Substitutions in a nanobody against a VOC domain-containing protein

Target, a VOC domain-containing protein: MNLNQITLPVSDLKKAIRFYQQLGFILIVDSPHYARFECPDGQATFSLSYETAAYNNGAVIYFEHEKLDEWVAVLKEKGVVFDQDPTDQTYLWREAILHDPSGNKIKLYWAGDNRRFPPWRVNKANP

Starting nanobody, numbered sequentially along the chain: QVQLVETGGGLVQAGGSLRLSCAASGNISSIDRMGWFRQAPGKQRELVAAITSSGKTNYADSVKGRFTISRDNTKGSVYLQMNSLKPEDTAVYYCAASEFFILLGDDSYWGRGTQVTVSS

Computed backbone of the complex, before any changes:
Amino acid sequence: MNLNQITLPVSDLKKAIRFYQQLGFILIVDSPHYARFECPDGQATFSLSYETAAYNNGAVIYFEHEKLDEWVAVLKEKGVVFDQDPTDQTYLWREAILHDPSGNKIKLYWAGDNRRFPPWRVNKANP
Amino acid sequence: QVQLVETGGGLVQAGGSLRLSCAASGNISSIDRMGWFRQAPGKQRELVAAITSSGKTNYADSVKGRFTISRDNTKGSVYLQMNSLKPEDTAVYYCAASEFFILLGDDSYWGRGTQVTVSS
Repeated sequence: MNLNQITLPVSDLKKAIRFYQQLGFILIVDSPHYARFECPDGQATFSLSYETAAYNNGAVIYFEHEKLDEWVAVLKEKGVVFDQDPTDQTYLWREAILHDPSGNKIKLYWAGDNRRFPPWRVNKANP
Repeated sequence: QVQLVETGGGLVQAGGSLRLSCAASGNISSIDRMGWFRQAPGKQRELVAAITSSGKTNYADSVKGRFTISRDNTKGSVYLQMNSLKPEDTAVYYCAASEFFILLGDDSYWGRGTQVTVSS
């Protein structure tokens, strides 16, 4: 089995579409209450679903880029304000933080081999 | 439908200070991002500082610690306090506003610019 698609709840679909397009994602489905995006790299997709109910989404969505600092620098030159600039974490990931227009927490990150094979991996069989 | 007017530019000696103001008018309730860009002769327009409606800020590395951006959401005004000015700060300074998170975009609003000249 493979996780390769998620849906984010959004309160303003047009603003959310613009936000993810400006991050560099590619709109592939555009409907009155639904949008789907593909990533410029890899096979994963994600969707935006219009929701009328107020709720707090506790999930955090990660988008990886091996040239994280360059990606963030380009966005900052365009006037993007990050909640956290790229910062090394004690769990060996490098992360920057945004929130989308609906309050969804988003991390732009790079972890390399430490995504799957951190030193504290509980199943330590080598690939 | 948003108009931006910059004021406060001028000539100043190196080490001096200026305060730029930008007044927005029209349908300003949808504006989320405001900020300042600058363009020196023969160079590309570059970000100086950006500020969100919640007060979060982003500064170009070249101005950190010397410039301060601030905003009055009620008036739709944004300000740039420019201290310890250097000759390389000489440029036309443009006010920008957007309802989206990128200020350097096709759907952004721009002022006409104000000249800042820093003499050595």

Every structure and every effect on binding described here comes from computation, not from experiment.

The first mutant is L103Q, in the binder's CDR3. L103 rests against target G79 and makes a backbone-to-backbone hydrogen bond with target K78. The prediction is a far worse binder than the starting design, which remains the incumbent. The mutant cannot be placed reliably on the target. Glutamine could in principle make the same backbone bond, so the likely problem is a polar amide where a nonpolar side chain covered G79.

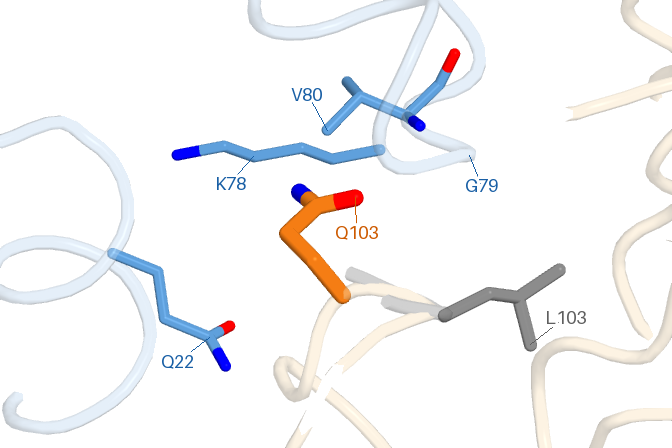
L103Q overlaid on the earlier pose near target Q22, K78, G79 and V80, with the old side chain gray, the new one orange and target residues blue. Only one of the repeated predictions is pictured each time, with dashes for its possible hydrogen bonds; the text goes by what most predictions agree on, which may be fewer bonds.

E99I changes a CDR3 glutamate that only grazes target K15. The interface after this substitution is plausibly less stable, and E99 stays. No dependable binding pose emerges. So faint a contact does not explain the result, though the acid may complement the nearby positive charge or help shape the loop.

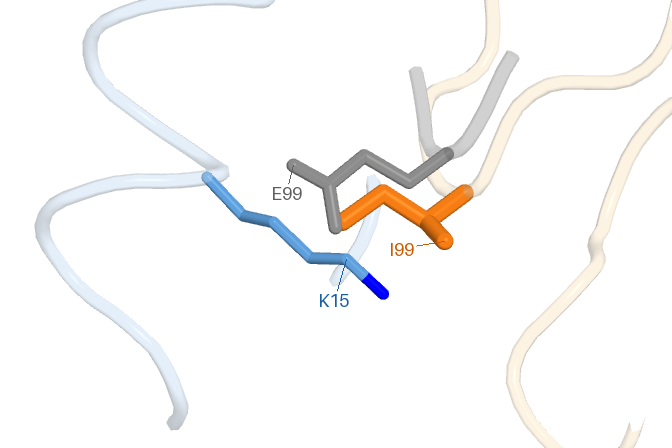
E99I beside target K15.

L103F puts an aromatic ring in place of the leucine that covers target G79 and bonds to the K78 backbone. Computed against the incumbent, the outcome is negative for binding, so leucine is retained. F103 keeps both contacts, and the binder gains others, including a hydrogen bond from R33 to the G79 backbone and a salt bridge from K64 to target D85. However, binder L47 and A50 lose G79, and L104 loses its backbone bond to K78. The larger ring seems to push its neighbors out of position.

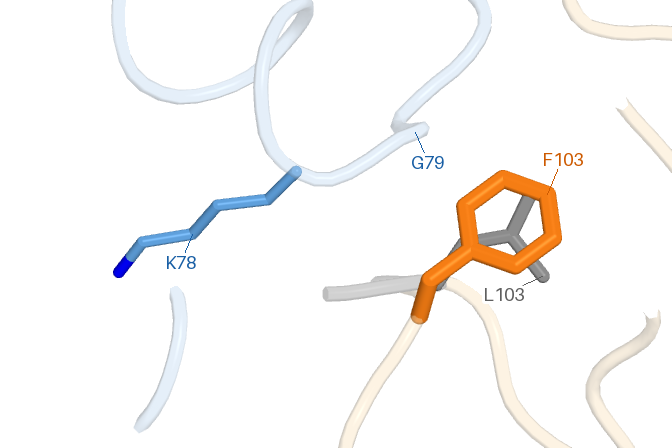
L103F with target K78 and G79.

R33N shortens a CDR1 arginine that has only marginal contact with target G79. If the binder takes on this substitution, its engagement with the target will likely be enhanced, and the mutant becomes the incumbent. N33 hydrogen-bonds to the G79 backbone, and binder E99 gains a backbone-mediated hydrogen bond with target K15. Glycine leaves the main chain accessible, and a short amide probably meets it more comfortably than a long, charged arginine does.

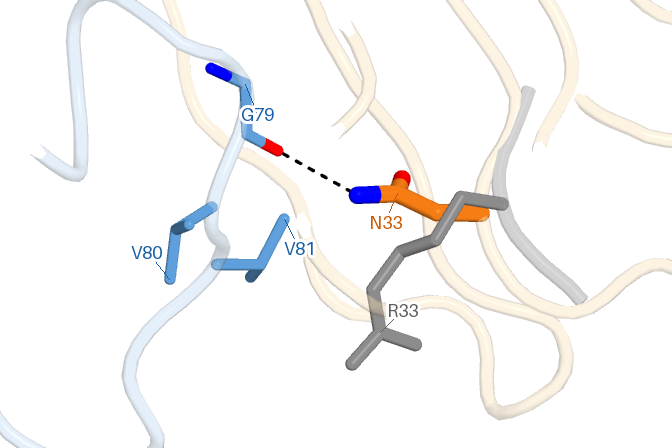
R33N near target G79, V80 and V81.

I102V and L103P come together in CDR3. I102 lies against target Q22, K78 and V80, while L103 supplies its G79 contact and K78 backbone bond. If both substitutions were made, binding would probably be severely compromised, so neither is kept. The model finds no convincing complex. Valine offers less nonpolar surface, and proline restricts the backbone and lacks an amide hydrogen to donate, but their effects cannot be separated here.

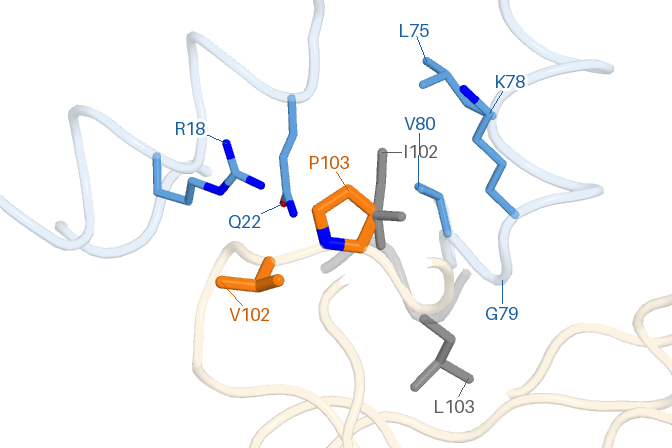
I102V and L103P overlaid on the earlier pose, with target R18, Q22, L75, K78, G79 and V80.

F101W enlarges the CDR3 ring that sits among target F19, Q22, L23 and V80. The expected result is a worse binder, and the incumbent stands. W101 still touches F19 and V80, but trades Q22 and L23 for target L98 and H99. The indole may be too large to settle against the helix at this largely hydrophobic spot.

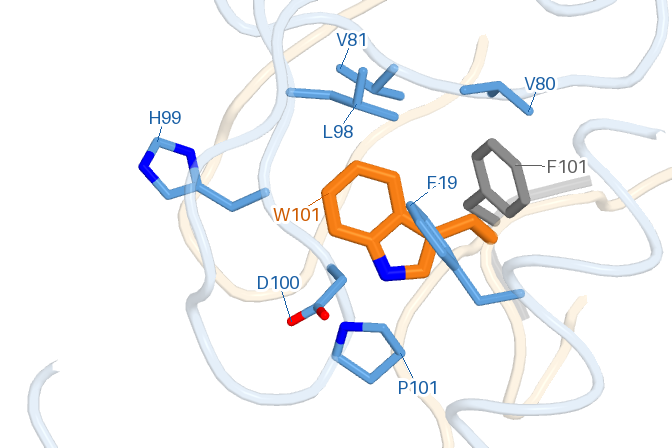
F101W among target F19, V80, V81, L98, H99, D100 and P101.

N58M alters CDR2, where N58 hydrogen-bonds to the backbone of target K76 and V80 and leans on K76 and V81. The modelled interface is plausibly less stable with methionine, so asparagine stays. M58 touches K76, G79 and V81 but makes neither hydrogen bond. Nonpolar contact apparently cannot replace an amide that satisfies the target's main chain.

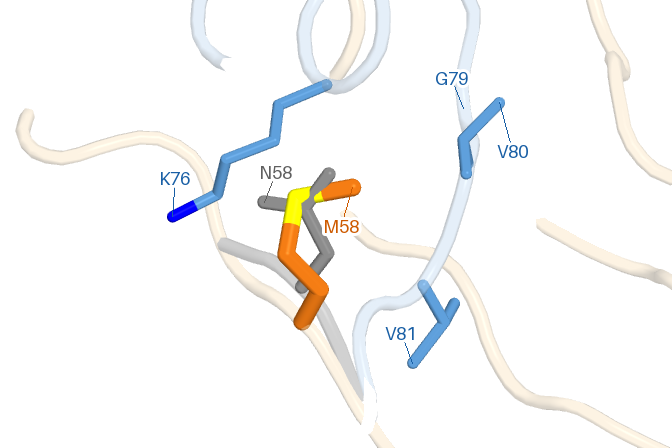
N58M with target K76, G79, V80 and V81.

The next mutant combines A50Y in CDR2 with F101G in CDR3. A50 sits against target G79, and F101 against F19, Q22, L23 and V80. The computed outcome is strongly negative for binding relative to the incumbent, and both are dropped. No trustworthy pose is obtained. Tyrosine could crowd the approach to G79, while glycine empties the hydrophobic spot and loosens the loop; either or both may be responsible.

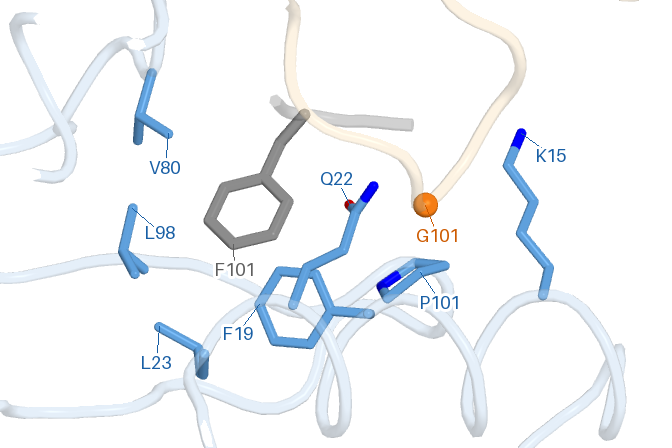
F101G overlaid on the earlier pose, with target K15, F19, Q22, L23, V80, L98 and P101.

T52K and K56G move a positive charge within CDR2. T52 touches target V81, and K56 forms a salt bridge with target D83. With this pair, the binder's engagement will likely be enhanced, and both enter the incumbent. K52 keeps the V81 contact, whereas G56 merely brushes V81 and the salt bridge is gone. The contacts do not explain the gain. Lysine's long aliphatic stem may suit V81, or glycine may ease the CDR2 turn, but neither substitution can be credited alone.

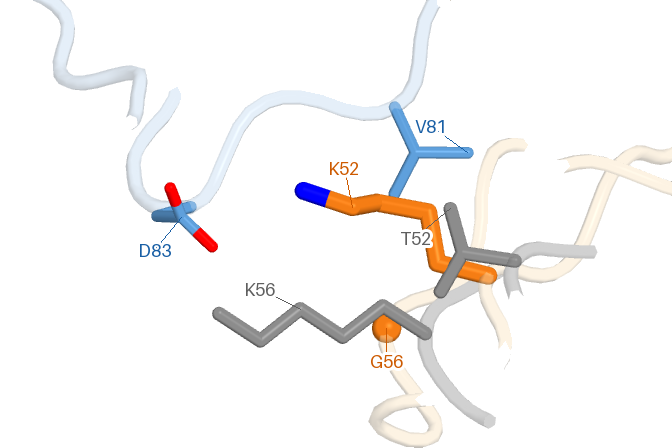
T52K and K56G near target V81 and D83.

S30N changes a CDR1 serine at the fringe of target K15. If it were made, binding would probably be untouched, and the incumbent keeps serine. N30 is just as peripheral, so exchanging one small polar group for another presumably has little to act on.

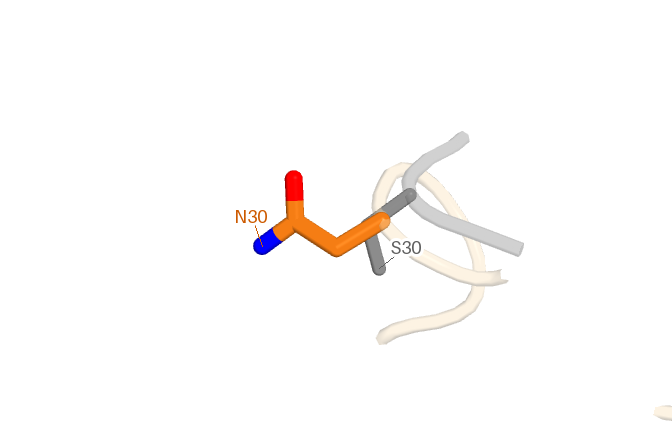
S30N, with no target residue close enough to be drawn.

L103G removes the CDR3 side chain that covers target G79, at the residue whose backbone bonds to K78. The prediction is a worse binder, and leucine remains. G103 holds the backbone bond but loses G79. Binder I102 also loses contact with target Q22 and K78, and L104 loses its K78 backbone bond. New salt bridges, from binder K52 to D83 and from E99 to R18, do not compensate. Taken with the glutamine and phenylalanine mutants, this suggests that a medium-sized hydrophobic side chain seats the whole stretch of loop.

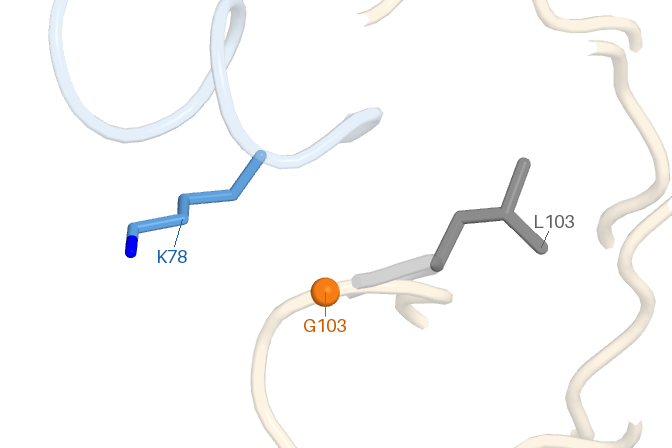
L103G beside target K78, with the old binder overlaid on the new pose.

N58T shortens the CDR2 residue that bonds to the backbone of target K76 and V80. The resulting interface is plausibly less stable, and the substitution is set aside. T58 retains only the V81 contact, although binder L47 picks up target E77 and I102 picks up V80. Methionine and threonine both forfeit the two hydrogen bonds, so the position appears to need asparagine's reach as well as its polarity.

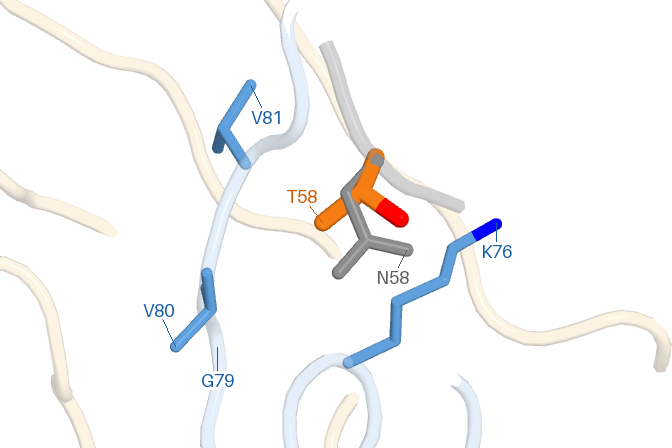
N58T with target K76, G79, V80 and V81.

L104P replaces a CDR3 leucine that lies along target K78 and shares a backbone hydrogen bond with it. Computed against the incumbent, the outcome is sharply negative for binding, so L104 stays. The mutant has no well-defined position on the target. Proline's ring and missing amide hydrogen probably disrupt the backbone pairing with K78.

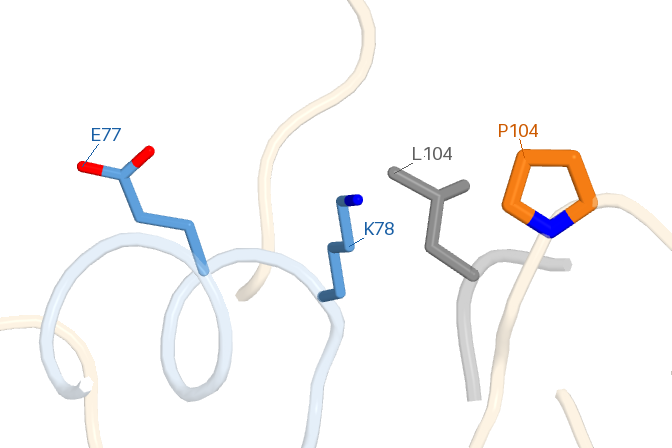
L104P overlaid on the earlier pose, near target E77 and K78.

D107W exchanges the CDR3 aspartate that forms a salt bridge with target R18 for a large aromatic residue. Should the binder take it on, engagement will likely be badly impaired, and it is not carried forward. The complex cannot be modelled with any assurance. Losing the charge partner for R18 is a reasonable explanation, though the added bulk may also disturb the loop.

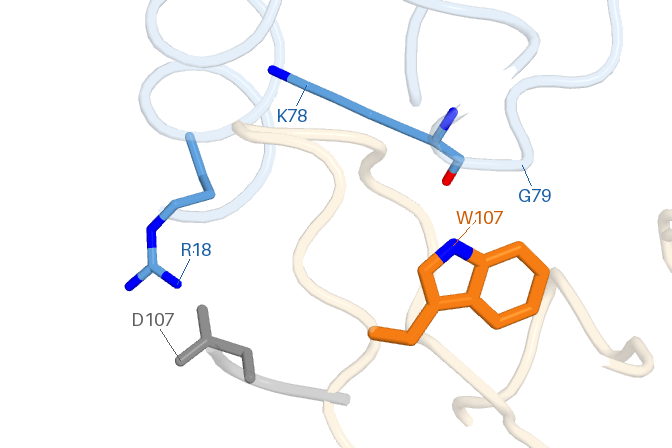
D107W overlaid on the earlier pose, with target R18, K78 and G79.

F101L swaps the CDR3 ring among target F19, Q22, L23 and V80 for a branched aliphatic side chain. With this substitution, binding would probably be improved, and the mutant takes over as incumbent. L101 keeps F19, L23 and V80, and both it and binder I102 now make backbone-mediated hydrogen bonds with Q22. Leucine seems to fill the spot while letting the loop settle against the helix, consistent with tryptophan's poorer showing.

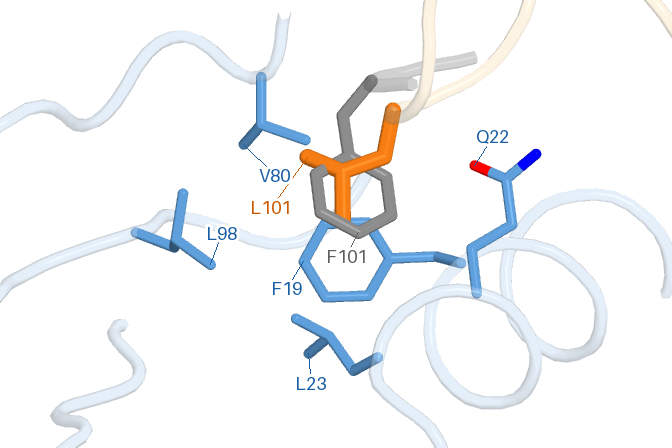
F101L among target F19, Q22, L23, V80 and L98.

L104D puts an acid at the CDR3 position that touches target K78 and bonds to its backbone. The prediction is essentially no change in binding, so the incumbent keeps leucine. D104 preserves both interactions without adding a salt bridge. Set beside the proline mutant, this suggests that the backbone matters more here than the side chain.

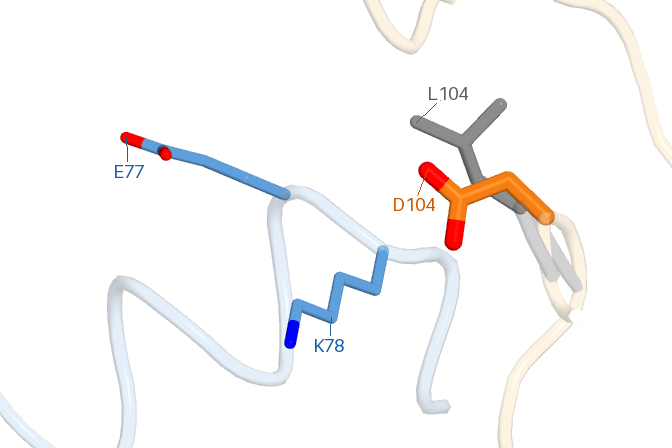
L104D near target E77 and K78.

F100L changes the CDR3 phenylalanine lying across target K15 and R18. The interface is plausibly as stable as before, and F100 is retained. L100 keeps both contacts and also reaches target F19 and Q22, with no clear predicted benefit. Either hydrophobic side chain can apparently cover the aliphatic stems of the two basic residues.

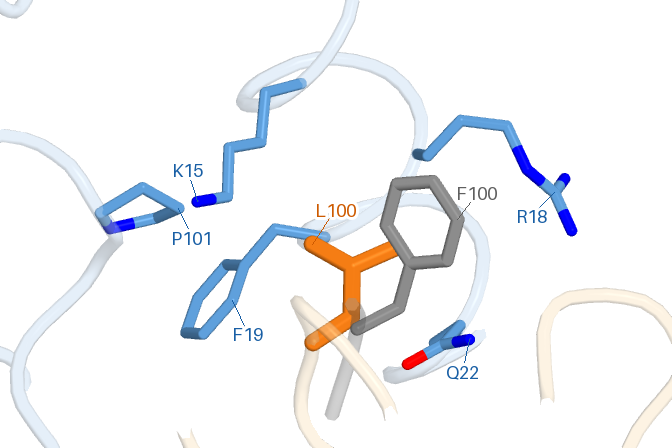
F100L with target K15, R18, F19, Q22 and P101.

K52T and L101F restore two starting residues. K52 touches target V81, while L101 contacts F19, L23 and V80 and hydrogen-bonds with Q22. The computed outcome is negative for binding, and the incumbent holds. T52 still touches V81 and F101 lies against Q22 again, but the hydrogen bonds from positions 101 and 102 to Q22 disappear. This agrees with the predicted benefit of F101L alone and leaves the contribution of K52 unresolved.

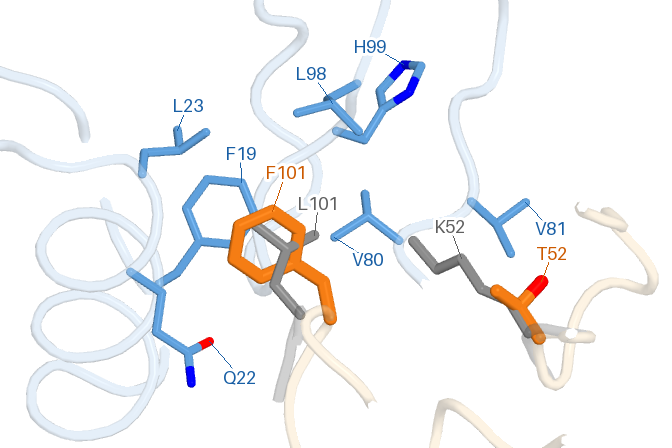
K52T and L101F with target F19, Q22, L23, V80, V81, L98 and H99.

The best design overall carries R33N, T52K, K56G and F101L. It is predicted to bind far better than the starting nanobody, and its interface is modelled with confidence.

Final sequence: QVQLVETGGGLVQAGGSLRLSCAASGNISSIDNMGWFRQAPGKQRELVAAIKSSGGTNYADSVKGRFTISRDNTKGSVYLQMNSLKPEDTAVYYCAASEFLILLGDDSYWGRGTQVTVSS

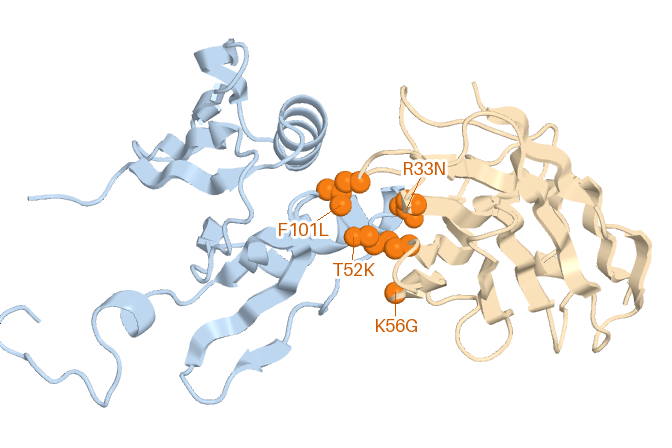
The final complex, with the target pale blue, the binder pale orange and side chains that differ from the start shown as orange spheres.

The predictions favor a binder that grips the target's main chain from K76 to V80 and covers the neighboring helix from K15 to L23. Asparagines at binder positions 33 and 58 supply hydrogen bonds to that main chain, as does the backbone of positions 103 and 104. Leucine is preferred at 103, covering target G79 alongside binder L47 and A50, and at 101, against target F19, L23 and V80. Binder I102 bridges Q22 and K78, and D107 pairs with R18. Position 100 accepts phenylalanine or leucine, position 104 accepts leucine or aspartate, and K52 with G56 is favored as a pair.

The same predictions argue against proline in the stretch that pairs with K78, against glutamine, glycine or phenylalanine at 103, and against enlarging 101. They also disfavor giving up the amide at 58 or trading the acids at 99 and 107 for hydrophobic residues. On this surface, well-placed backbone hydrogen bonds and hydrophobic side chains of moderate size appear to matter more than added bulk.